The target is an addiction module antidote protein of the HigA family, from Bacteroidota.

Target sequence: MNRKIKHNTHPGELFREEIINAYGLTITEVAEMLGVTRPAISNLVNEKAGMSPMMALRIAKVFGGNAALWVRMQATYDLREAESNWENIKLKPYKQAQIA

Starting nanobody, numbered sequentially along the chain: EVQLVESGGGVVQPGGSLRLSCAASGFTISEYATYWYRQAAGIERELIASITFLGNTRYVDSVKGRFTISRDNSENTMYLQMNSLRAEDTGLYYCARTERYGGSYRVRRPEDLDYWGQGTLVTVSS

Predicted structure:
């Protein structure tokens, strides 16, 4: 990790730190609370899977907050990941034709 | 336009209390982690308290039990209730916000914050 580059925060990192660790919960407990499998939680908190809309709804119902916020976090993460590869792509802007 | 405006600073005797406000505009305060920093003369700004988008609070040891961070989402405002004030609490108090979804656990230095208020002065003296 480089201090000169802003960290791109995966929603799973926030879920792990601000809910699971903050409340002292185990992966098993969280999976039971959310009605999902342990691998689903493990993959999310290890940032191997993204925050799906259904998972966002479950998290918001059980732990509070807003499901839309979790979905926006995932979209922002994905955009920033794409932007890290953006500088190598050369495209020309479309210019609208000037006609009468 | 994102803006943060602190208020409520003043002069108070040791042992006294003050309540600082941080009015937010241009964003919804409950969607972000937000922070209180203070700066004593000749010293770098230091983090003293934070509140996450879920409402969880964190404090540095020097203010635990004396300061309380809170938020009124209907007023889009964060507060810092400061009790049992000491001379070493004197300084300029700032509120600040991270990038949209940065977590509070990752904020360690003033450079990690994207938006700052102008500050409100707190002076603790007899």
């Amino acid at each position: 990790m480089n201090r000169k580059i802003k960290h791109n925060t995966h929603p799973g990192e926030l879920f792990r730190e601000e809910i699971i660790n903050a409340y002292g919960l185990t992966i098993t407990e969280v999976a039971e609370m959310l009605g999902v499998t342990r691998p689903a939680i493990s993959n999310l908190v290890n940032e191997k899977a993204g925050m799906s809309p259904m998972m966002a709804l479950r998290i918001a119902k059980v732990f509070g907050g807003n499901a839309a916020l979790w979905v926006r976090m995932q979209a922002t993460y994905d955009l920033r990941e794409a932007e890290s590869n953006w500088e190598n792509i050369k495209l020309k802007p479309y210019k609208q034709a000037q006609i009468a | 336009e994102v803006q943060l405006v602190e208020s409520g600073g003043g002069v108070v005797q040791p042992g006294g209390s003050l309540r600082l406000s941080c009015a937010a505009s241009g964003f919804t305060i409950s969607e972000y982690a937000t922070y209180w920093y203070r700066q004593a003369a000749g010293i770098e700004r230091e983090l003293i308290a934070s509140i996450t988008f879920l409402g969880n609070t964190r404090y540095v040891d020097s203010v635990k039990g004396r300061f309380t961070i809170s938020r009124d989402n209907s007023e889009n405002t964060m507060y810092l209730q400061m009790n049992s004030l000491r001379a070493e609490d004197t300084g300029l108090y700032y509120c600040a916000r991270t990038e949209r979804y940065g977590g509070s656990y990752r904020v360690r230095r003033p450079e990690d914050l994207d938006y700052w208020g102008q500050g409100t002065l707190v002076t603790v003296s007899s």

All structures and binding outcomes here are predictions drawn from modeled complexes of target and binder, and none has been measured.

## G102Y

The first mutant puts a tyrosine in the binder's CDR3 loop, G102Y, and is predicted to bind much more tightly than the starting design. The glycine only grazes target L14. The tyrosine rests against target H7 and hydrogen-bonds to its backbone, so the gain plausibly comes from having both a ring and a hydroxyl where there was no side chain.

Binder Y101 also gains a backbone hydrogen bond to target T9 while giving up its packing on target R72. Farther off, binder L54 and N56 reach target G64 and Y23, respectively. This mutant becomes the working design.

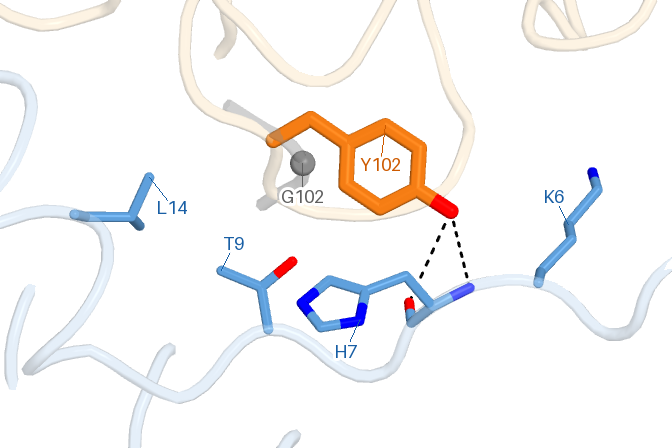
G102Y, with the old residue in gray, the new side chain in orange and target K6, H7, T9 and L14 in blue. Each close-up shows one of several predicted models, with close polar atoms joined by dashes; the text counts only contacts that most of the models share.

## F53M

In CDR2, F53M is computed to be strongly unfavorable. The phenylalanine lies on a hydrophobic patch made of target L14, L69, W70 and M73, while methionine keeps only the leucines. Binder L54 picks up target W70 but leaves G64. A flexible chain apparently covers this patch less well than a broad, flat ring, and F53 stays.

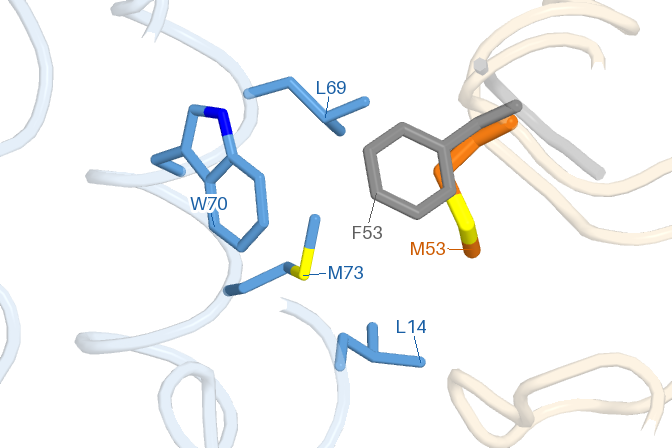
F53M beside target L14, L69, W70 and M73.

## R58T

Another CDR2 mutant, R58T, is predicted to bind far worse than the working design. The arginine forms a salt bridge with target E18, which a short, neutral threonine cannot reproduce. That may be the cause, but the mutant has no reliable modeled placement on the target, so its contacts cannot be read. The mutation is dropped.

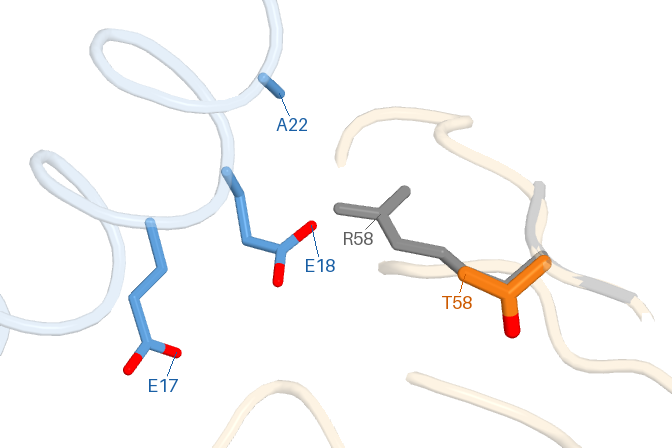
R58T laid onto the working design's pose, with target E17, E18 and A22.

## Y102F

Y102F removes the hydroxyl from the new CDR3 tyrosine and is predicted to be deleterious. The ring loses both its packing and its hydrogen bond at target H7, settling against target L14 and M73 instead. The backbone hydrogen bonds from binder Y101 to target T9 and from binder S104 to target E18 also disappear. The hydroxyl seems to help position the ring and the loop around it, and the working design keeps it.

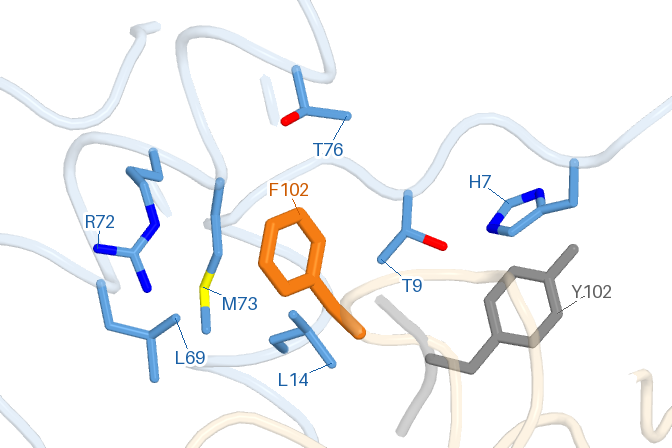
Y102F among target residues including H7, T9, L14 and M73.

## Y101R

One position earlier in CDR3, the Y101R mutant is predicted to bind much more weakly. The tyrosine sits against target L69 and M73, with its backbone hydrogen-bonded to target T9. A charged arginine is probably a poor partner for those nonpolar side chains, though the mutant complex is too uncertain to show what it does. Y101 is retained.

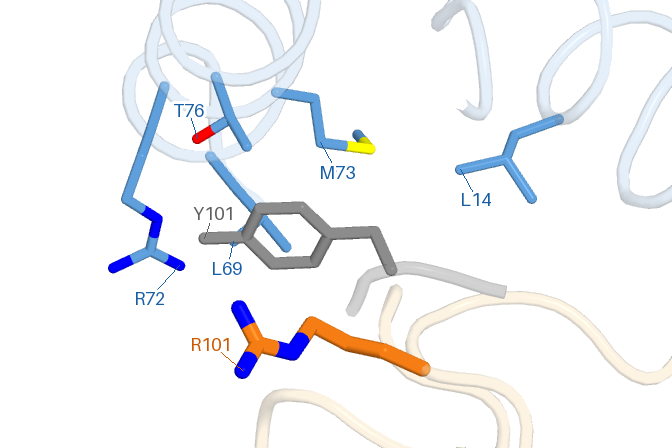
Y101R with target L14, L69, R72, M73 and T76.

## R106L

Further along CDR3, R106L is computed to be unfavorable. The arginine makes a salt bridge with target E13, and it both packs against and hydrogen-bonds to target H7. Leucine has neither charge nor polar group, and it merely brushes E13. The lost interactions are the likely cost, and the working design is unchanged.

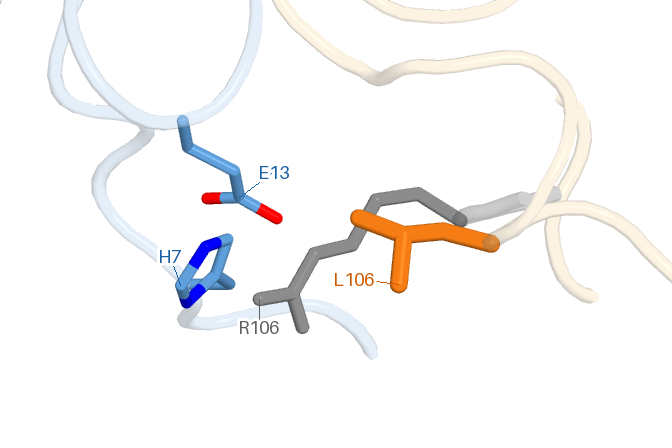
R106L next to target H7 and E13.

## Y102W

With Y102W, a larger aromatic in CDR3, the nanobody is predicted to bind worse. Tryptophan makes only glancing contact with target H7, T9 and L14, and it does not reproduce the tyrosine's hydrogen bond to the H7 backbone. Together with the phenylalanine result, this suggests that the site rewards tyrosine's particular shape and hydroxyl more than aromatic bulk. Y102 remains.

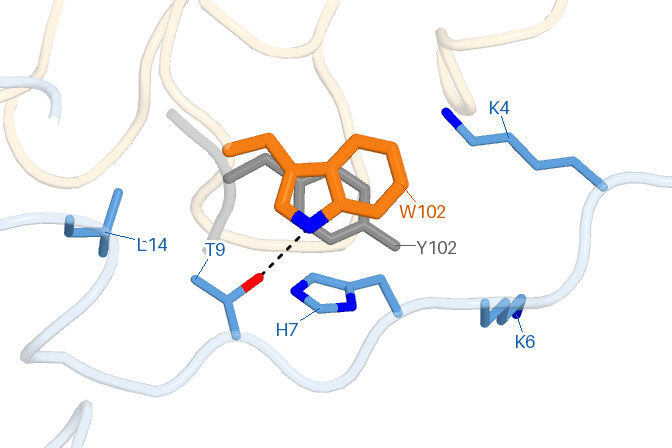
Y102W with target K4, K6, H7, T9 and L14.

## R58I

Back in CDR2, R58I is predicted to be highly deleterious. The salt bridge to target E18 is gone, and isoleucine finds no lasting contact in its place. Hydrogen bonds are also lost between binder N56 and the target E18 backbone, and between binder R106 and target H7. A branched hydrophobic residue appears to offer little near this acidic part of the target, and it is not kept.

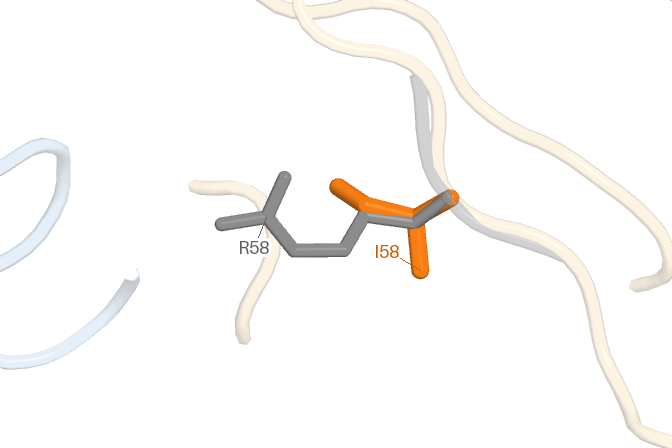
R58I with the earlier binder laid onto the mutant's pose, where no target residue is close enough to be drawn.

## R106Q

The CDR3 mutant R106Q is predicted to bind more weakly than the working design. Glutamine can hydrogen-bond to target E13, but this replaces a salt bridge, and the contacts with target H7 vanish. Since both a nonpolar and a neutral polar residue fall short here, arginine's charge and reach probably matter. R106 stays.

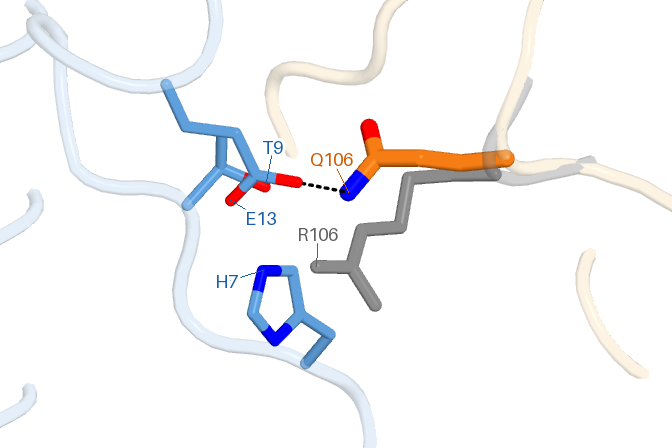
R106Q near target H7, T9 and E13.

## R58Y

Placing an aromatic ring in CDR2 with R58Y is computed to be very unfavorable. The tyrosine gives up the salt bridge to target E18 and holds no stable contact of its own, while binder R106 comes away from target H7. Threonine, isoleucine and tyrosine differ widely in shape, which points to the missing positive charge as their shared problem. The arginine is retained.

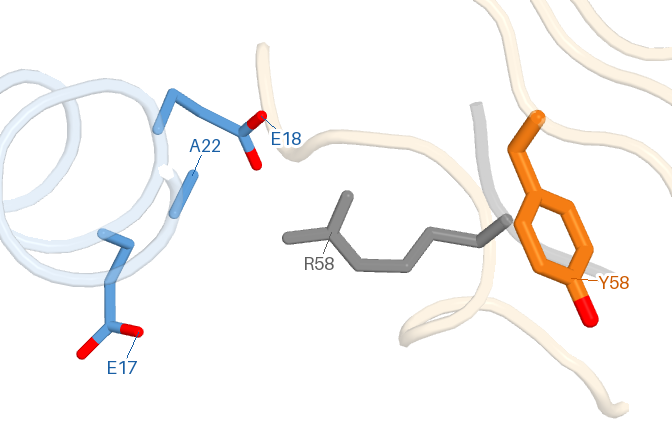
R58Y with target E17, E18 and A22.

## Y101E

Y101E brings an acid into CDR3, and the mutant is predicted to bind worse. Glutamate hydrogen-bonds to target T9 but lacks the tyrosine's packing on target L69 and M73. Neighboring binder Y102 moves from target H7 onto L14 and M73. That partial cover of the hydrophobic surface might explain why the penalty is smaller than with arginine. The working design keeps Y101.

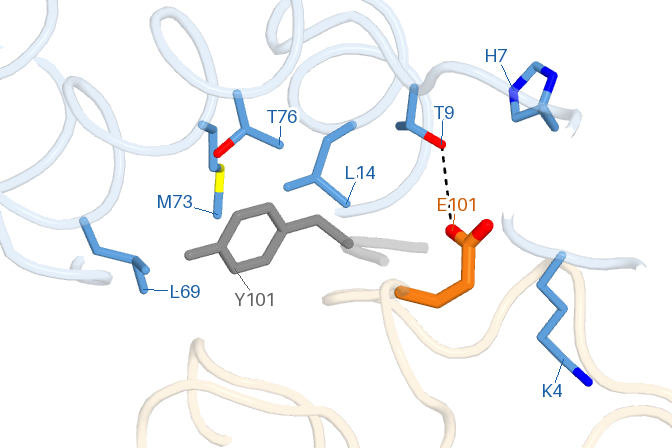
Y101E among target residues including H7, T9, L14, L69 and M73.

## G103S

G103S adds a small polar side chain to CDR3 and is predicted to be beneficial. Where the glycine only skims target L14 and E18, serine makes a hydrogen bond to E18. A hydroxyl is a good partner for a carboxylate, and replacing glycine may also steady the loop. Binder N56 gains packing on target Y23, while binder D114 loses its salt bridge to target K6. G103S joins G102Y in the working design.

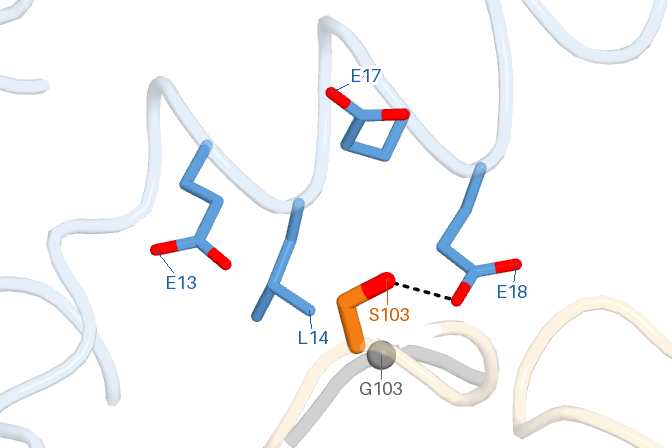
G103S beside target E13, L14, E17 and E18.

## R100S

Near the start of CDR3, the R100S mutant is predicted to bind better. The arginine hydrogen-bonds to the backbone of target K6, but it also presses against target R80, bringing like charges together. Serine has only faint contact with target T76 and R80.

With the arginine gone, binder E99 forms a salt bridge to target R80, and binder Y102 recovers its hydrogen bond to the target H7 backbone, which is missing in the preceding design. The benefit likely comes from trading repulsion for attraction around R80. R100S is carried forward.

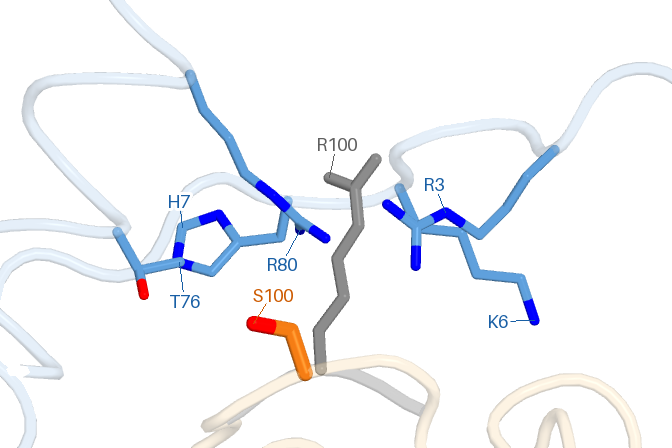
R100S with target R3, K6, H7, T76 and R80.

## E31M

In CDR1, E31M is computed to be strongly unfavorable. The glutamate lies against target L69 and forms a salt bridge with target R72. Methionine touches both, along with target N66, but cannot pair with the charge. CDR2 contacts shift too, with binder F53 leaving target M73 and binder L54 leaving target E18 and G64. Extra packing seems a poor substitute for the salt bridge, and E31 stays.

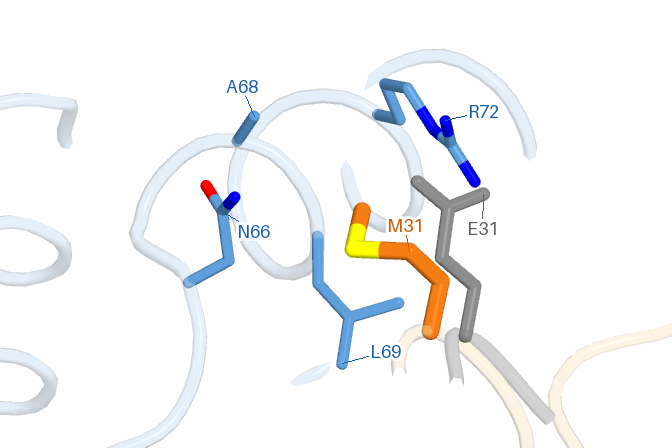
E31M next to target N66, A68, L69 and R72.

## Y105W

Enlarging a CDR3 aromatic with Y105W gives a mutant predicted to bind much more weakly. The tyrosine lies along target E17 and E18 on a helix, whereas tryptophan keeps only E17. The salt bridge between binder E99 and target R80 is lost as well. The bigger ring may unsettle the loop, although these changes do not fully explain so large a penalty. The mutation is dropped.

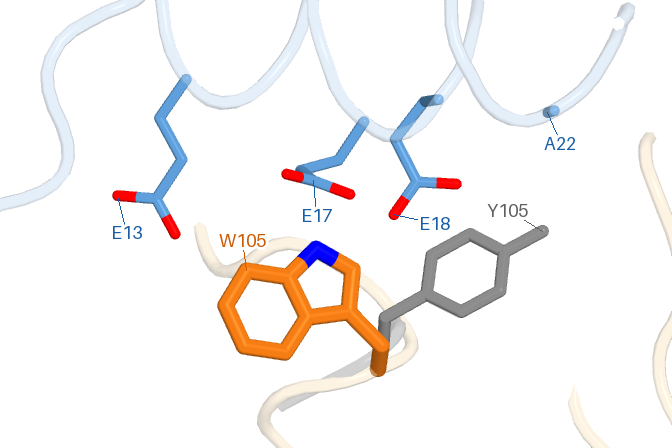
Y105W with target E13, E17, E18 and A22.

## Y101V

The CDR3 mutation Y101V is predicted to be highly deleterious. In the current working design, the tyrosine spans target L69, M73 and T76. Valine preserves the backbone hydrogen bond to target T9 but packs only against target L14. Binder N56 and R58 regain polar contacts with target E18, while binder E99 loses target R80. Valine is hydrophobic but probably too short to cover the same surface, so Y101 remains.

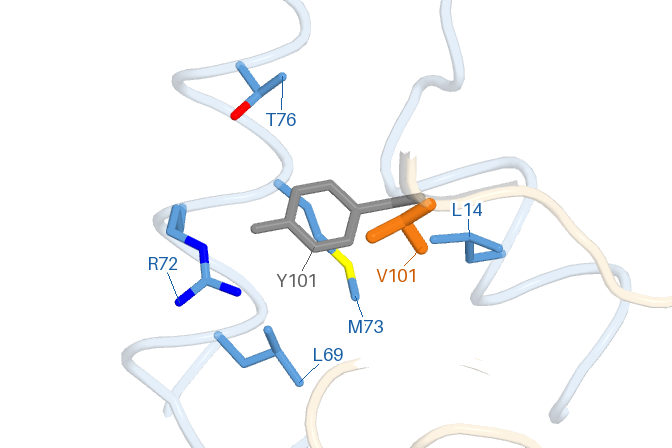
Y101V beside target L14, L69, R72, M73 and T76.

## Y101H

With a smaller, more polar ring at the same position, Y101H is predicted to bind far worse. Histidine makes no persistent contact with the target. The rest of CDR3 loosens too: binder E99 loses its salt bridge to target R80, and binder Y105 and R106 lose packing on target E18 and E13, respectively. Taken together, the replacements at 101 suggest a need for a large, mostly nonpolar ring. The working design keeps its tyrosine.

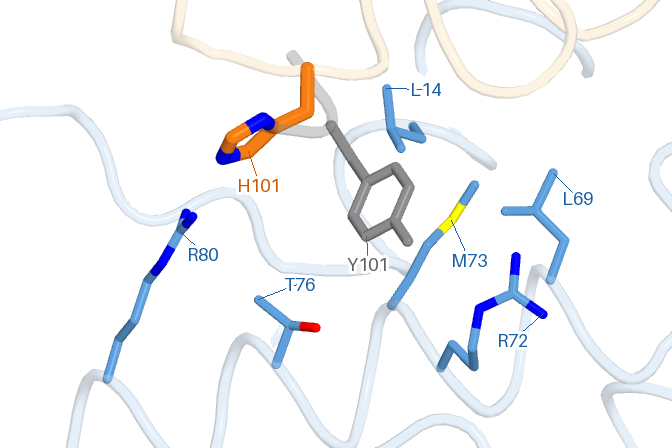
Y101H with target L14, L69, R72, M73, T76 and R80.

## What the target wants

The best design of the series carries G102Y, G103S and R100S. It is predicted to bind much more tightly than the starting nanobody, and its interface is modeled with confidence.

Final sequence: EVQLVESGGGVVQPGGSLRLSCAASGFTISEYATYWYRQAAGIERELIASITFLGNTRYVDSVKGRFTISRDNSENTMYLQMNSLRAEDTGLYYCARTESYYSSYRVRRPEDLDYWGQGTLVTVSS

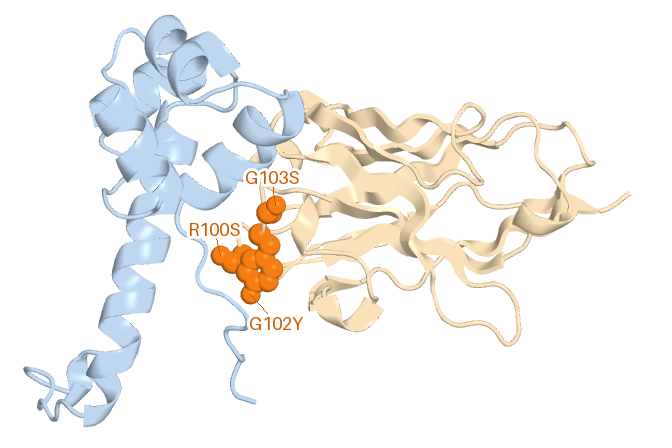
The whole final complex, with the target in pale blue, the binder in pale orange and the side chains that differ from the start as orange spheres.

The predictions favor aromatic rings over the target's hydrophobic helical surface. Binder F53 covers target L69, W70 and M73, and binder Y101 covers target L69, M73 and T76. Tyrosine is also preferred at binder 102, where it can hydrogen-bond to the target H7 backbone, and at binder 105, where it lies along target E17 and E18.

Around those rings, the models favor complementary charges and hydrogen bonds. Binder E31 and E99 pair with target R72 and R80, helped by a small, neutral residue at binder 100. On the acidic side, binder R106 pairs with target E13, and binder S103 and S104 hydrogen-bond to target E18. Arginine is strongly preferred over the alternatives tried at binder 58, although its salt bridge to target E18 does not appear in the final model.

The predictions argue against a positive charge beside target R80, against neutral replacements for binder E31, R58 or R106, and against smaller or more flexible side chains at binder 53 and 101. They also disfavor tryptophan at binder 102 and 105, where fit appears to matter more than size.